# Editing a minibinder against XerC

The surface in question belongs to the tyrosine recombinase XerC, from the Terrabacteria group. It is a patch of helices and loops where charged side chains lie among nonpolar ones.

Target sequence: MNGIEYPEEKIVSMERKSIDNIDIAKIKREIEKMNRKLNGDWKKGGKMRVAVIYSLIYSGLRVSELVNLNRDDLDVRERTGTIQVRGKGNKERTVPAPKELRRKLMEYLSERTDDNPALFVSNRGQRISVRNVQDILSRLNDRCGFKKGTVHPHVLRHSFLY

Starting minibinder, 83 residues: MAEELAEQAEEALRAGDYDRAARLANEGFPIAKDPDSPERNRVAIRLGALALKLEDILLERGVSEEAIRELMPGFAPFWEDDQ

The two are predicted to dock like this:
Amino acid sequence: MNGIEYPEEKIVSMERKSIDNIDIAKIKREIEKMNRKLNGDWKKGGKMRVAVIYSLIYSGLRVSELVNLNRDDLDVRERTGTIQVRGKGNKERTVPAPKELRRKLMEYLSERTDDNPALFVSNRGQRISVRNVQDILSRLNDRCGFKKGTVHPHVLRHSFLY
Amino acid sequence: MAEELAEQAEEALRAGDYDRAARLANEGFPIAKDPDSPERNRVAIRLGALALKLEDILLERGVSEEAIRELMPGFAPFWEDDQ
């Protein structure tokens, strides 16, 4: 069975269906569950990791854009909430911050006592890196029991567009 | 000032005085969200986060969504879908 090529269309179709039908609700449940202790308390940095995943799901950001966000890029003084995103070539765009995303970002930011301008900081207080985000996604993918590479920033971004 | 209201609301929440926390947050949030206000965006974030935490507490205690919205009508943008 393994190692023998059968209709490539069927194999590609099965993998494409898995990507197209990613269970976002499962992803949200698992990222929250893996960041809580058994007694329900948050693990250190847990709200940050949840907010990162929700940002990828709901704002369609590239990981490079997300790690470069500053606290002042999020504006809840607008009626609907917005994020100012700086892309490649100093191009800027404003994306909405939907209700579910605003909730997770505010819960996370309410715990911040430091003056670091970065929106997302690691447990050591430094701006998170692309590698930090990739590690979060890898662990999330393992927890969800998905095939490797299923929970990837590109795939989450595609799910947002639907 | 909205910052003083946020501090008082947070104190009330820690004390378990949820009705007082809701009233203080509801008073402060529109002031903090006003783009013409000198209040910092961080104050609006504090009050929004408090209101969301309070919503969770009240829901777990059996308070209806309708009653919660009536306690904190200034937070309607957090409970309504984006248009």

Every structure and every effect on binding here is a computed estimate, plausible perhaps, but never measured. Each candidate is made by editing the template, the best binder so far. The first template is the starting design, which the prediction cannot place reliably on the target.

## 1. What does Asn41His do?

It comes out behind in the prediction. An imidazole ring replaces an amide in the binder's third helix, but neither version docks convincingly, so contacts cannot explain the loss.

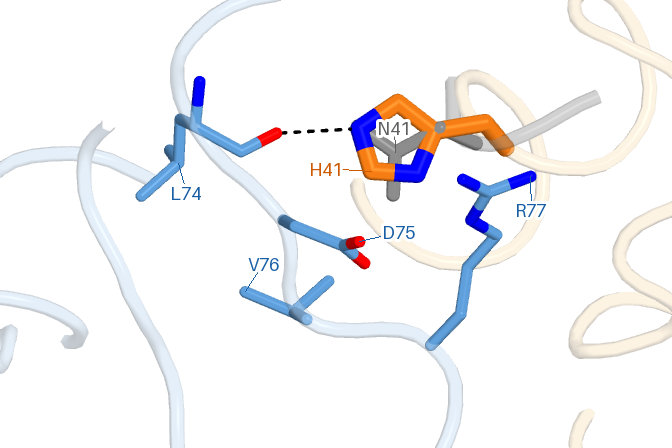
Asn41His, with the old side chain gray, the new one orange, and target Leu74, Asp75, Val76 and Arg77 blue. Dashes in these pictures mark polar contacts in a single prediction; the text counts only contacts that most of the models share.

## 2. How does Phe78Lys + Asp82His fare?

This candidate is inferior by the score. The binder's terminal loop gives up a phenyl ring and an acid, becoming more positive. Its placement remains uncertain, and the starting design stays the template.

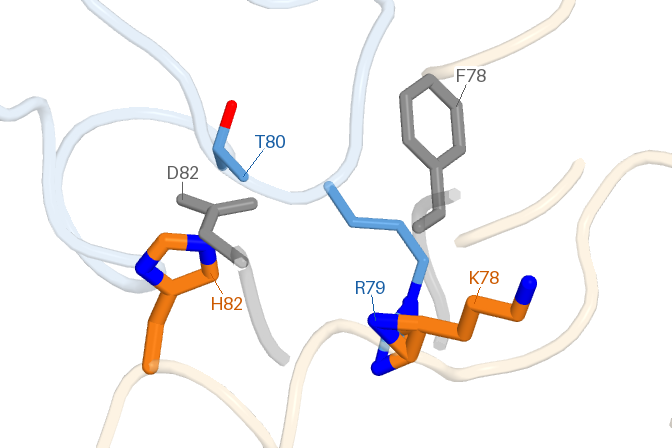
Phe78Lys + Asp82His near target Arg79 and Thr80, with the old binder laid onto the new pose.

## 3. What comes of Leu52Tyr?

It comes out ahead and becomes the template. The binder now has a credible pose, with Tyr52 in its third helix resting against target Arg103 and Met106. A broad ring with a polar tip plausibly suits this boundary between charged and nonpolar surface better than leucine does.

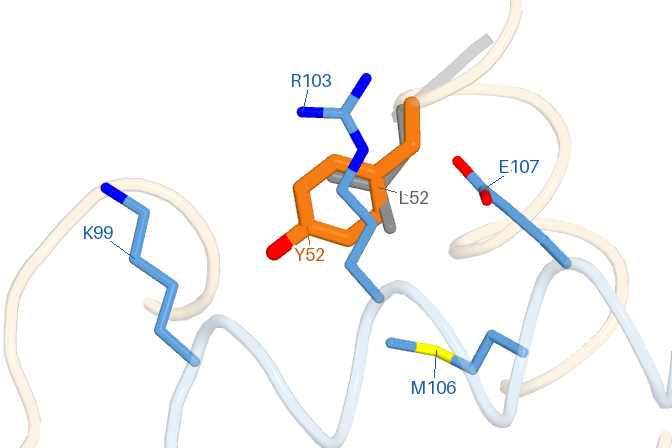
Leu52Tyr with target Lys99, Arg103, Met106 and Glu107.

## 4. Does Phe78Tyr make a difference?

The prediction puts it about level, so it is not kept. Either ring in this binder loop lies against target Met106, and the added hydroxyl finds no steady partner.

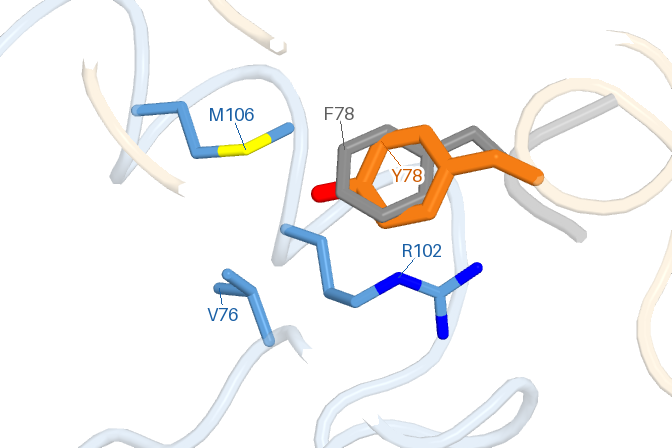
Phe78Tyr with target Val76, Arg102 and Met106.

## 5. What happens with Arg40Gly?

The candidate is superior by the score and is carried forward. Arg40, in the binder's third helix, has no lasting target contact, and glycine only grazes target Arg77. Binder Asp82 also loses its salt bridge to target Arg102, so the contacts do not explain the gain.

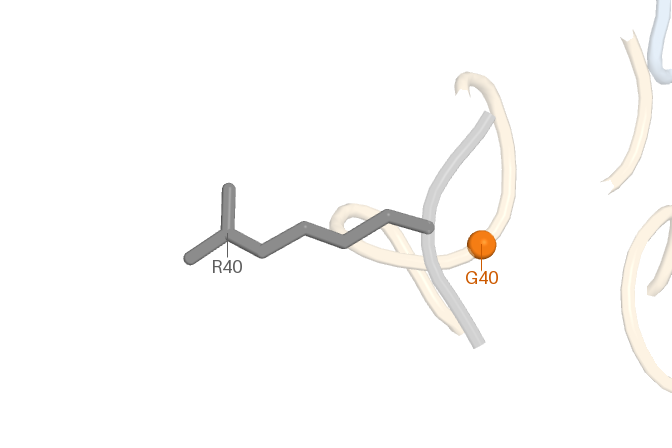
Arg40Gly, with no target residue near enough to draw.

## 6. How does Asn41His fare on this template?

It falls behind in the prediction and is dropped. Both residues hydrogen-bond to the backbone of target Leu74 and Val76 and lean on Arg77, but histidine loses contact with target Asp75.

Elsewhere, binder Arg42 loses its salt bridge to target Asp72, while binder Ile45 and Ala49 part from target Val76 and Met106, respectively. In this setting, the ring may disturb how the helix sits.

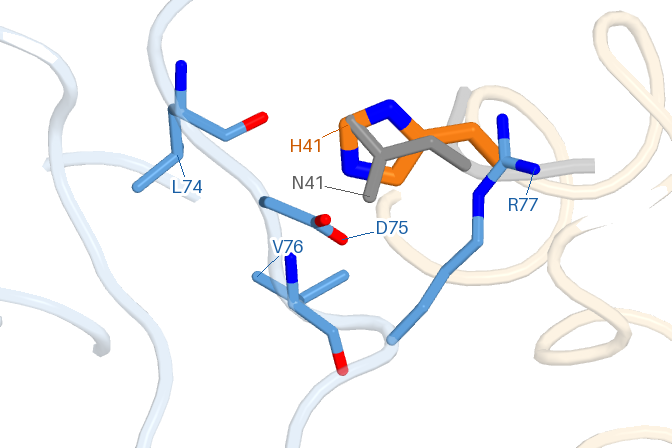
Asn41His with target Leu74, Asp75, Val76 and Arg77.

## 7. What does Phe29Ile + Glu39Asp do?

The pair comes out ahead, and both edits enter the template. Neither position 29, in the binder's second helix, nor position 39, in a loop, holds a target contact before or after. A backbone hydrogen bond appears between binder Pro77 and target Arg102, while one between binder Ser37 and target Arg77 disappears. That exchange offers no clear explanation, and neither edit can be credited alone.

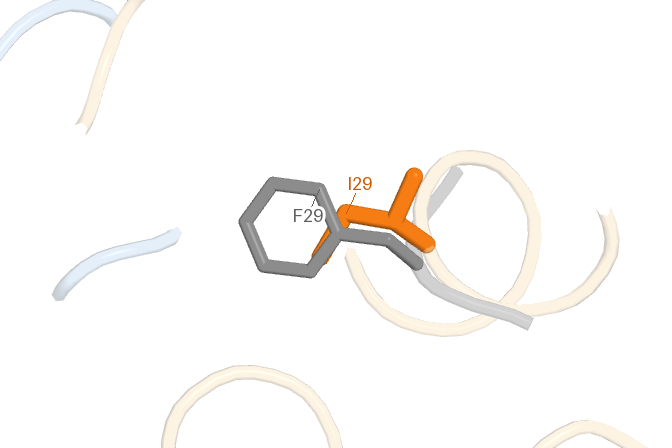
Phe29Ile, with no target residue close enough to show.

## 8. Where does Phe78Tyr stand on this template?

It is roughly tied by the score, and the template stays. Tyrosine keeps the ring's contacts with target Val76 and Met106 and adds a hydrogen bond to the Val76 backbone. Losses elsewhere may offset this: binder Arg42 no longer pairs with target Asp72, and binder Ala49 leaves target Met106.

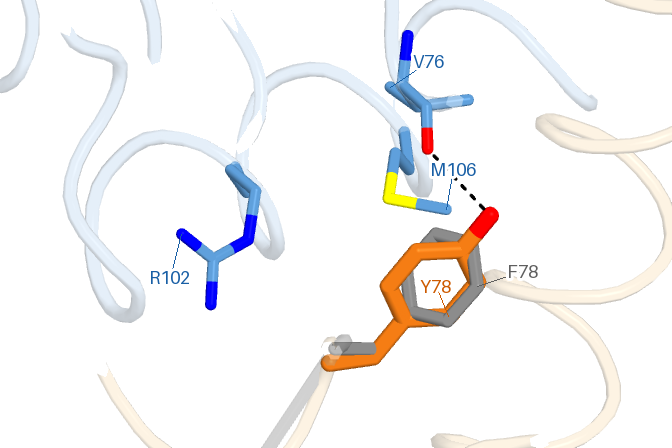
Phe78Tyr beside target Val76, Arg102 and Met106.

## 9. What follows from Ala32Gln + Arg42Ala?

This candidate lands far behind in the prediction. In the template, Ala32 in the second helix brushes target Arg77, and Arg42 in the third forms a salt bridge with target Asp72. After the edits, the binder has no dependable placement. The lost charge, the bulkier glutamine or both could be responsible.

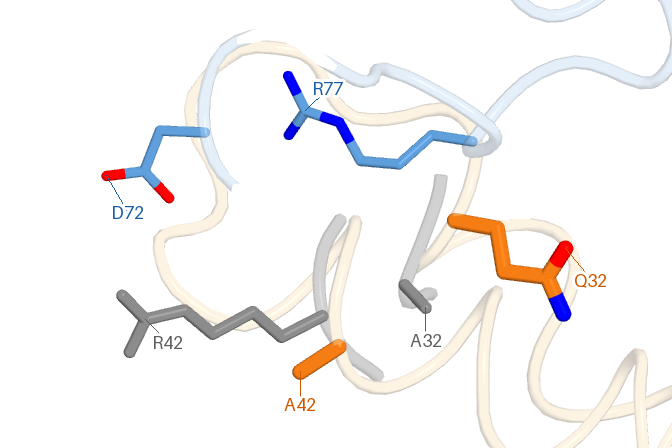
Ala32Gln + Arg42Ala with target Asp72 and Arg77.

## 10. How does Lys33Arg + Tyr52Ile compare?

By the score, it is inferior. In the binder's second helix, Arg33 keeps lysine's contact with target Arg77 and adds a hydrogen bond to that residue's backbone. Binder Ile52 still meets target Met106 but trades Arg103 for Glu107, and the bridge from binder Arg42 to target Asp72 is lost. Removing the ring is a plausible cause, given candidate 3, though the edits are not separated.

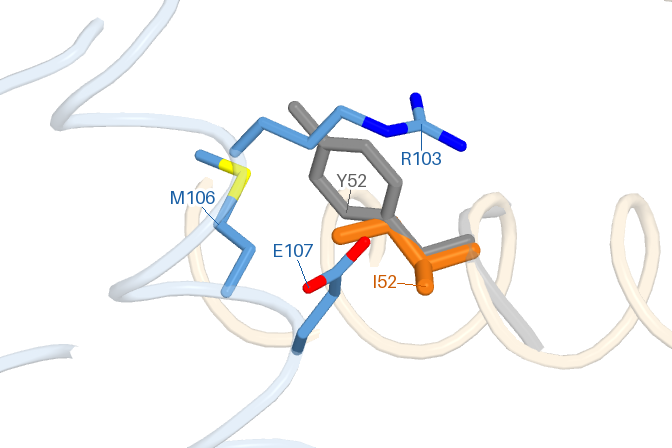
Tyr52Ile with target Arg103, Met106 and Glu107, the old binder overlaid on the new pose.

## 11. What is the effect of Ile45Thr?

It comes out behind the template. Ile45, in the binder's third helix, nestles against target Val76, Met106 and Leu109. Threonine keeps the last two but loses Val76, and binder Arg42 loses its bridge to target Asp72. A smaller, more polar side chain probably fills this hydrophobic patch less well.

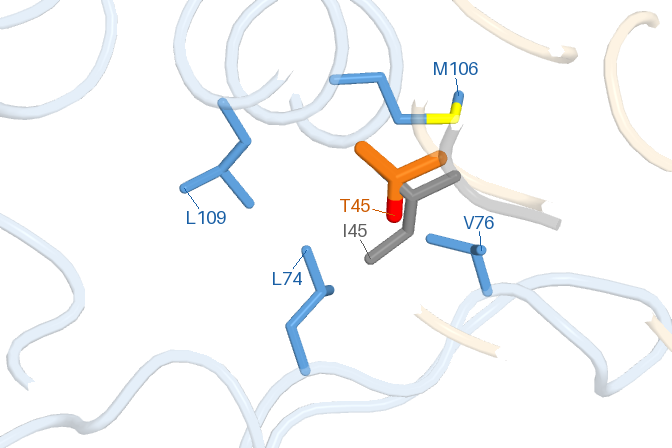
Ile45Thr with target Leu74, Val76, Met106 and Leu109.

## 12. What does Glu55Gln change?

The result is far inferior by the score. Glu55, in the binder's third helix, only skims target Arg103, and glutamine holds no contact at all.

The binder shifts: its Ile45 exchanges target Leu109 for Leu74, and its Ala49 moves from target Met106 to Ser110. Binder Tyr52 gains a hydrogen bond to target Glu107, while binder Asp56 loses its salt bridge to target Arg103. The acid may help orient the helix toward positive charge even without close contact.

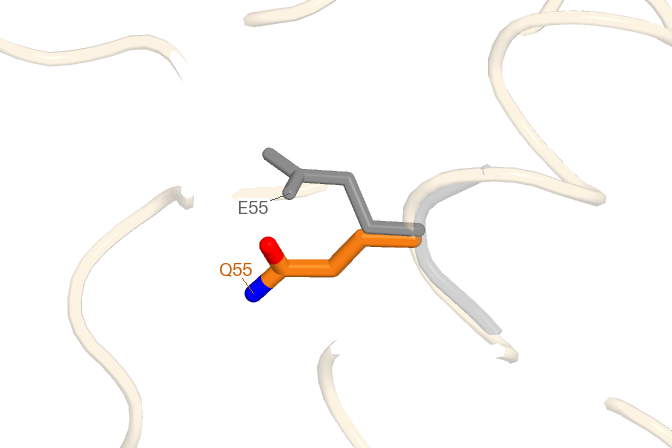
Glu55Gln, with the old binder laid onto the new pose and no target residue near enough to draw.

## 13. How does Glu3Leu + Asn41His + Phe78Tyr fare?

It comes out far ahead in the prediction, and all three edits are carried forward. Position 3, in the binder's first helix, has no steady target contact in either form. Binder Asn41 hydrogen-bonds to the backbone of target Leu74 and Val76, whereas His41 bonds to that of Arg71 and Leu74. Its packing moves from target Asp75 and Arg77 to Arg71, Asp72 and Val76.

Binder Tyr78 stays on target Met106, trades packing against Val76 for a hydrogen bond to its backbone, meets Thr80 and makes a backbone hydrogen bond to Arg102, as binder Pro77 loses its own. Binder Arg42 leaves target Asp72 for a salt bridge with Asp115 and a hydrogen bond to the Asp114 backbone, and binder Ala44 settles on target Val76.

Neither His41 nor Tyr78 helps alone in earlier candidates, so the edits may cooperate. Glu3Leu is never tested separately, which leaves the credit unresolved.

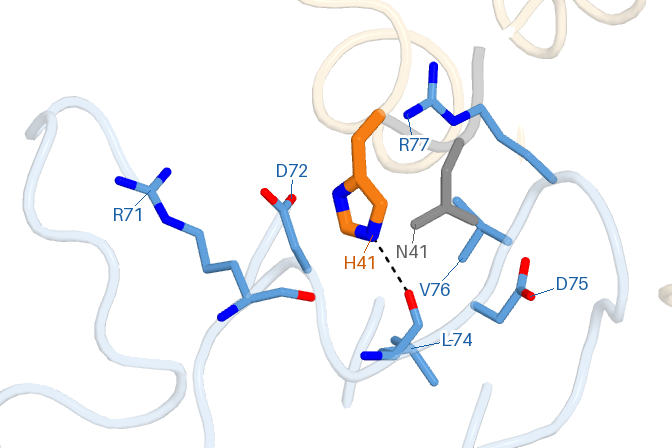
Asn41His with target Arg71, Asp72, Leu74, Asp75, Val76 and Arg77.

## 14. What comes of Lys33Ile + Arg42Tyr + Ile45Val?

The prediction places it far behind. Binder Ile33 still rests on target Arg77, but the pose moves. Binder Arg42, despite lying near the like charge of target Arg71, bonds to the backbone of Arg112 and Asp114 and pairs with Asp115; tyrosine merely grazes Arg112. Binder Val45 retains target Val76, Met106 and Leu109 but loses Ser110. The missing arginine bonds are a likely cost, though no edit is isolated.

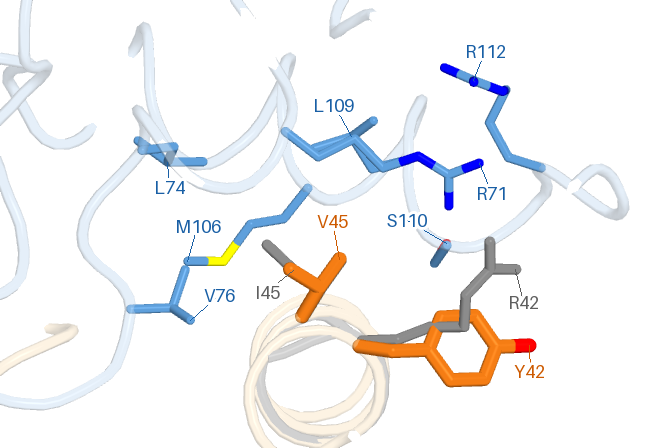
Ile45Val + Arg42Tyr with target Arg71, Val76, Met106, Leu109, Ser110 and Arg112.

## 15. What happens with Ile45Ser + Glu55Asp?

This candidate is far inferior by the score. In the template, Ile45 covers target Val76, Met106, Leu109 and Ser110, and Glu55 now forms salt bridges with target Lys99 and Arg103. The edited binder finds no reliable pose. Serine removes hydrophobic bulk and aspartate shortens the acid's reach, and either could matter.

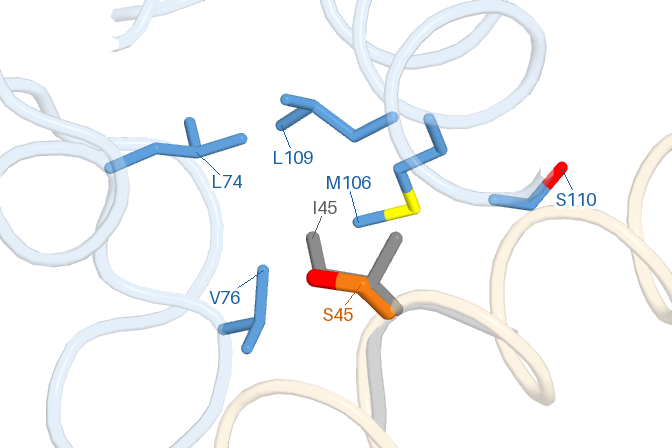
Ile45Ser with target Leu74, Val76, Met106, Leu109 and Ser110, the variant laid onto the template's pose.

## Which design is best overall?

Candidate 13 is, finishing far ahead of the start with a confidently predicted interface. It carries Glu3Leu + Phe29Ile + Glu39Asp + Arg40Gly + Asn41His + Leu52Tyr + Phe78Tyr.

Final sequence: MALELAEQAEEALRAGDYDRAARLANEGIPIAKDPDSPDGHRVAIRLGALAYKLEDILLERGVSEEAIRELMPGFAPYWEDDQ

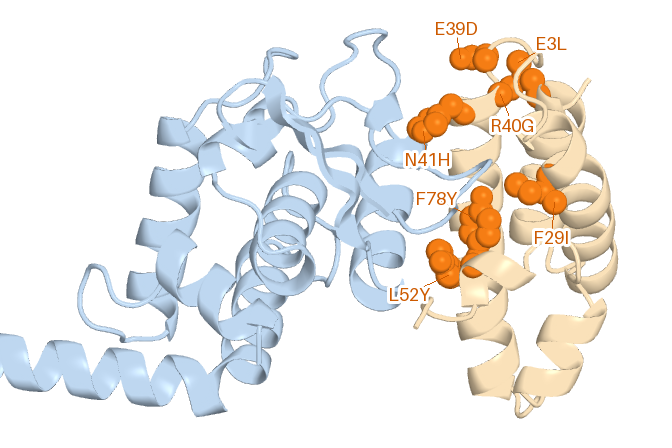
The final complex, with the target pale blue, the binder pale orange and side chains that differ from the start as orange spheres.

## What does this target want from a binder?

The predictions favor an interface carried by the binder's third helix. At its center, they prefer a bulky nonpolar Ile45 against target Val76, Met106 and Leu109, and an aromatic Tyr52 against target Arg103 and Met106. Complementary charges flank this center: binder Glu55 and Asp56 face the basic patch of target Lys99 and Arg103, while binder Arg42 reaches target Asp115.

Binder His41 and Tyr78 supply hydrogen bonds to the target's backbone, but come out ahead only when introduced together with Glu3Leu. The predictions argue against making position 45 small and polar or neutralizing position 55. Less certainly, since those edits come in combinations, they also argue against removing the arginine at 42 or the ring at 52.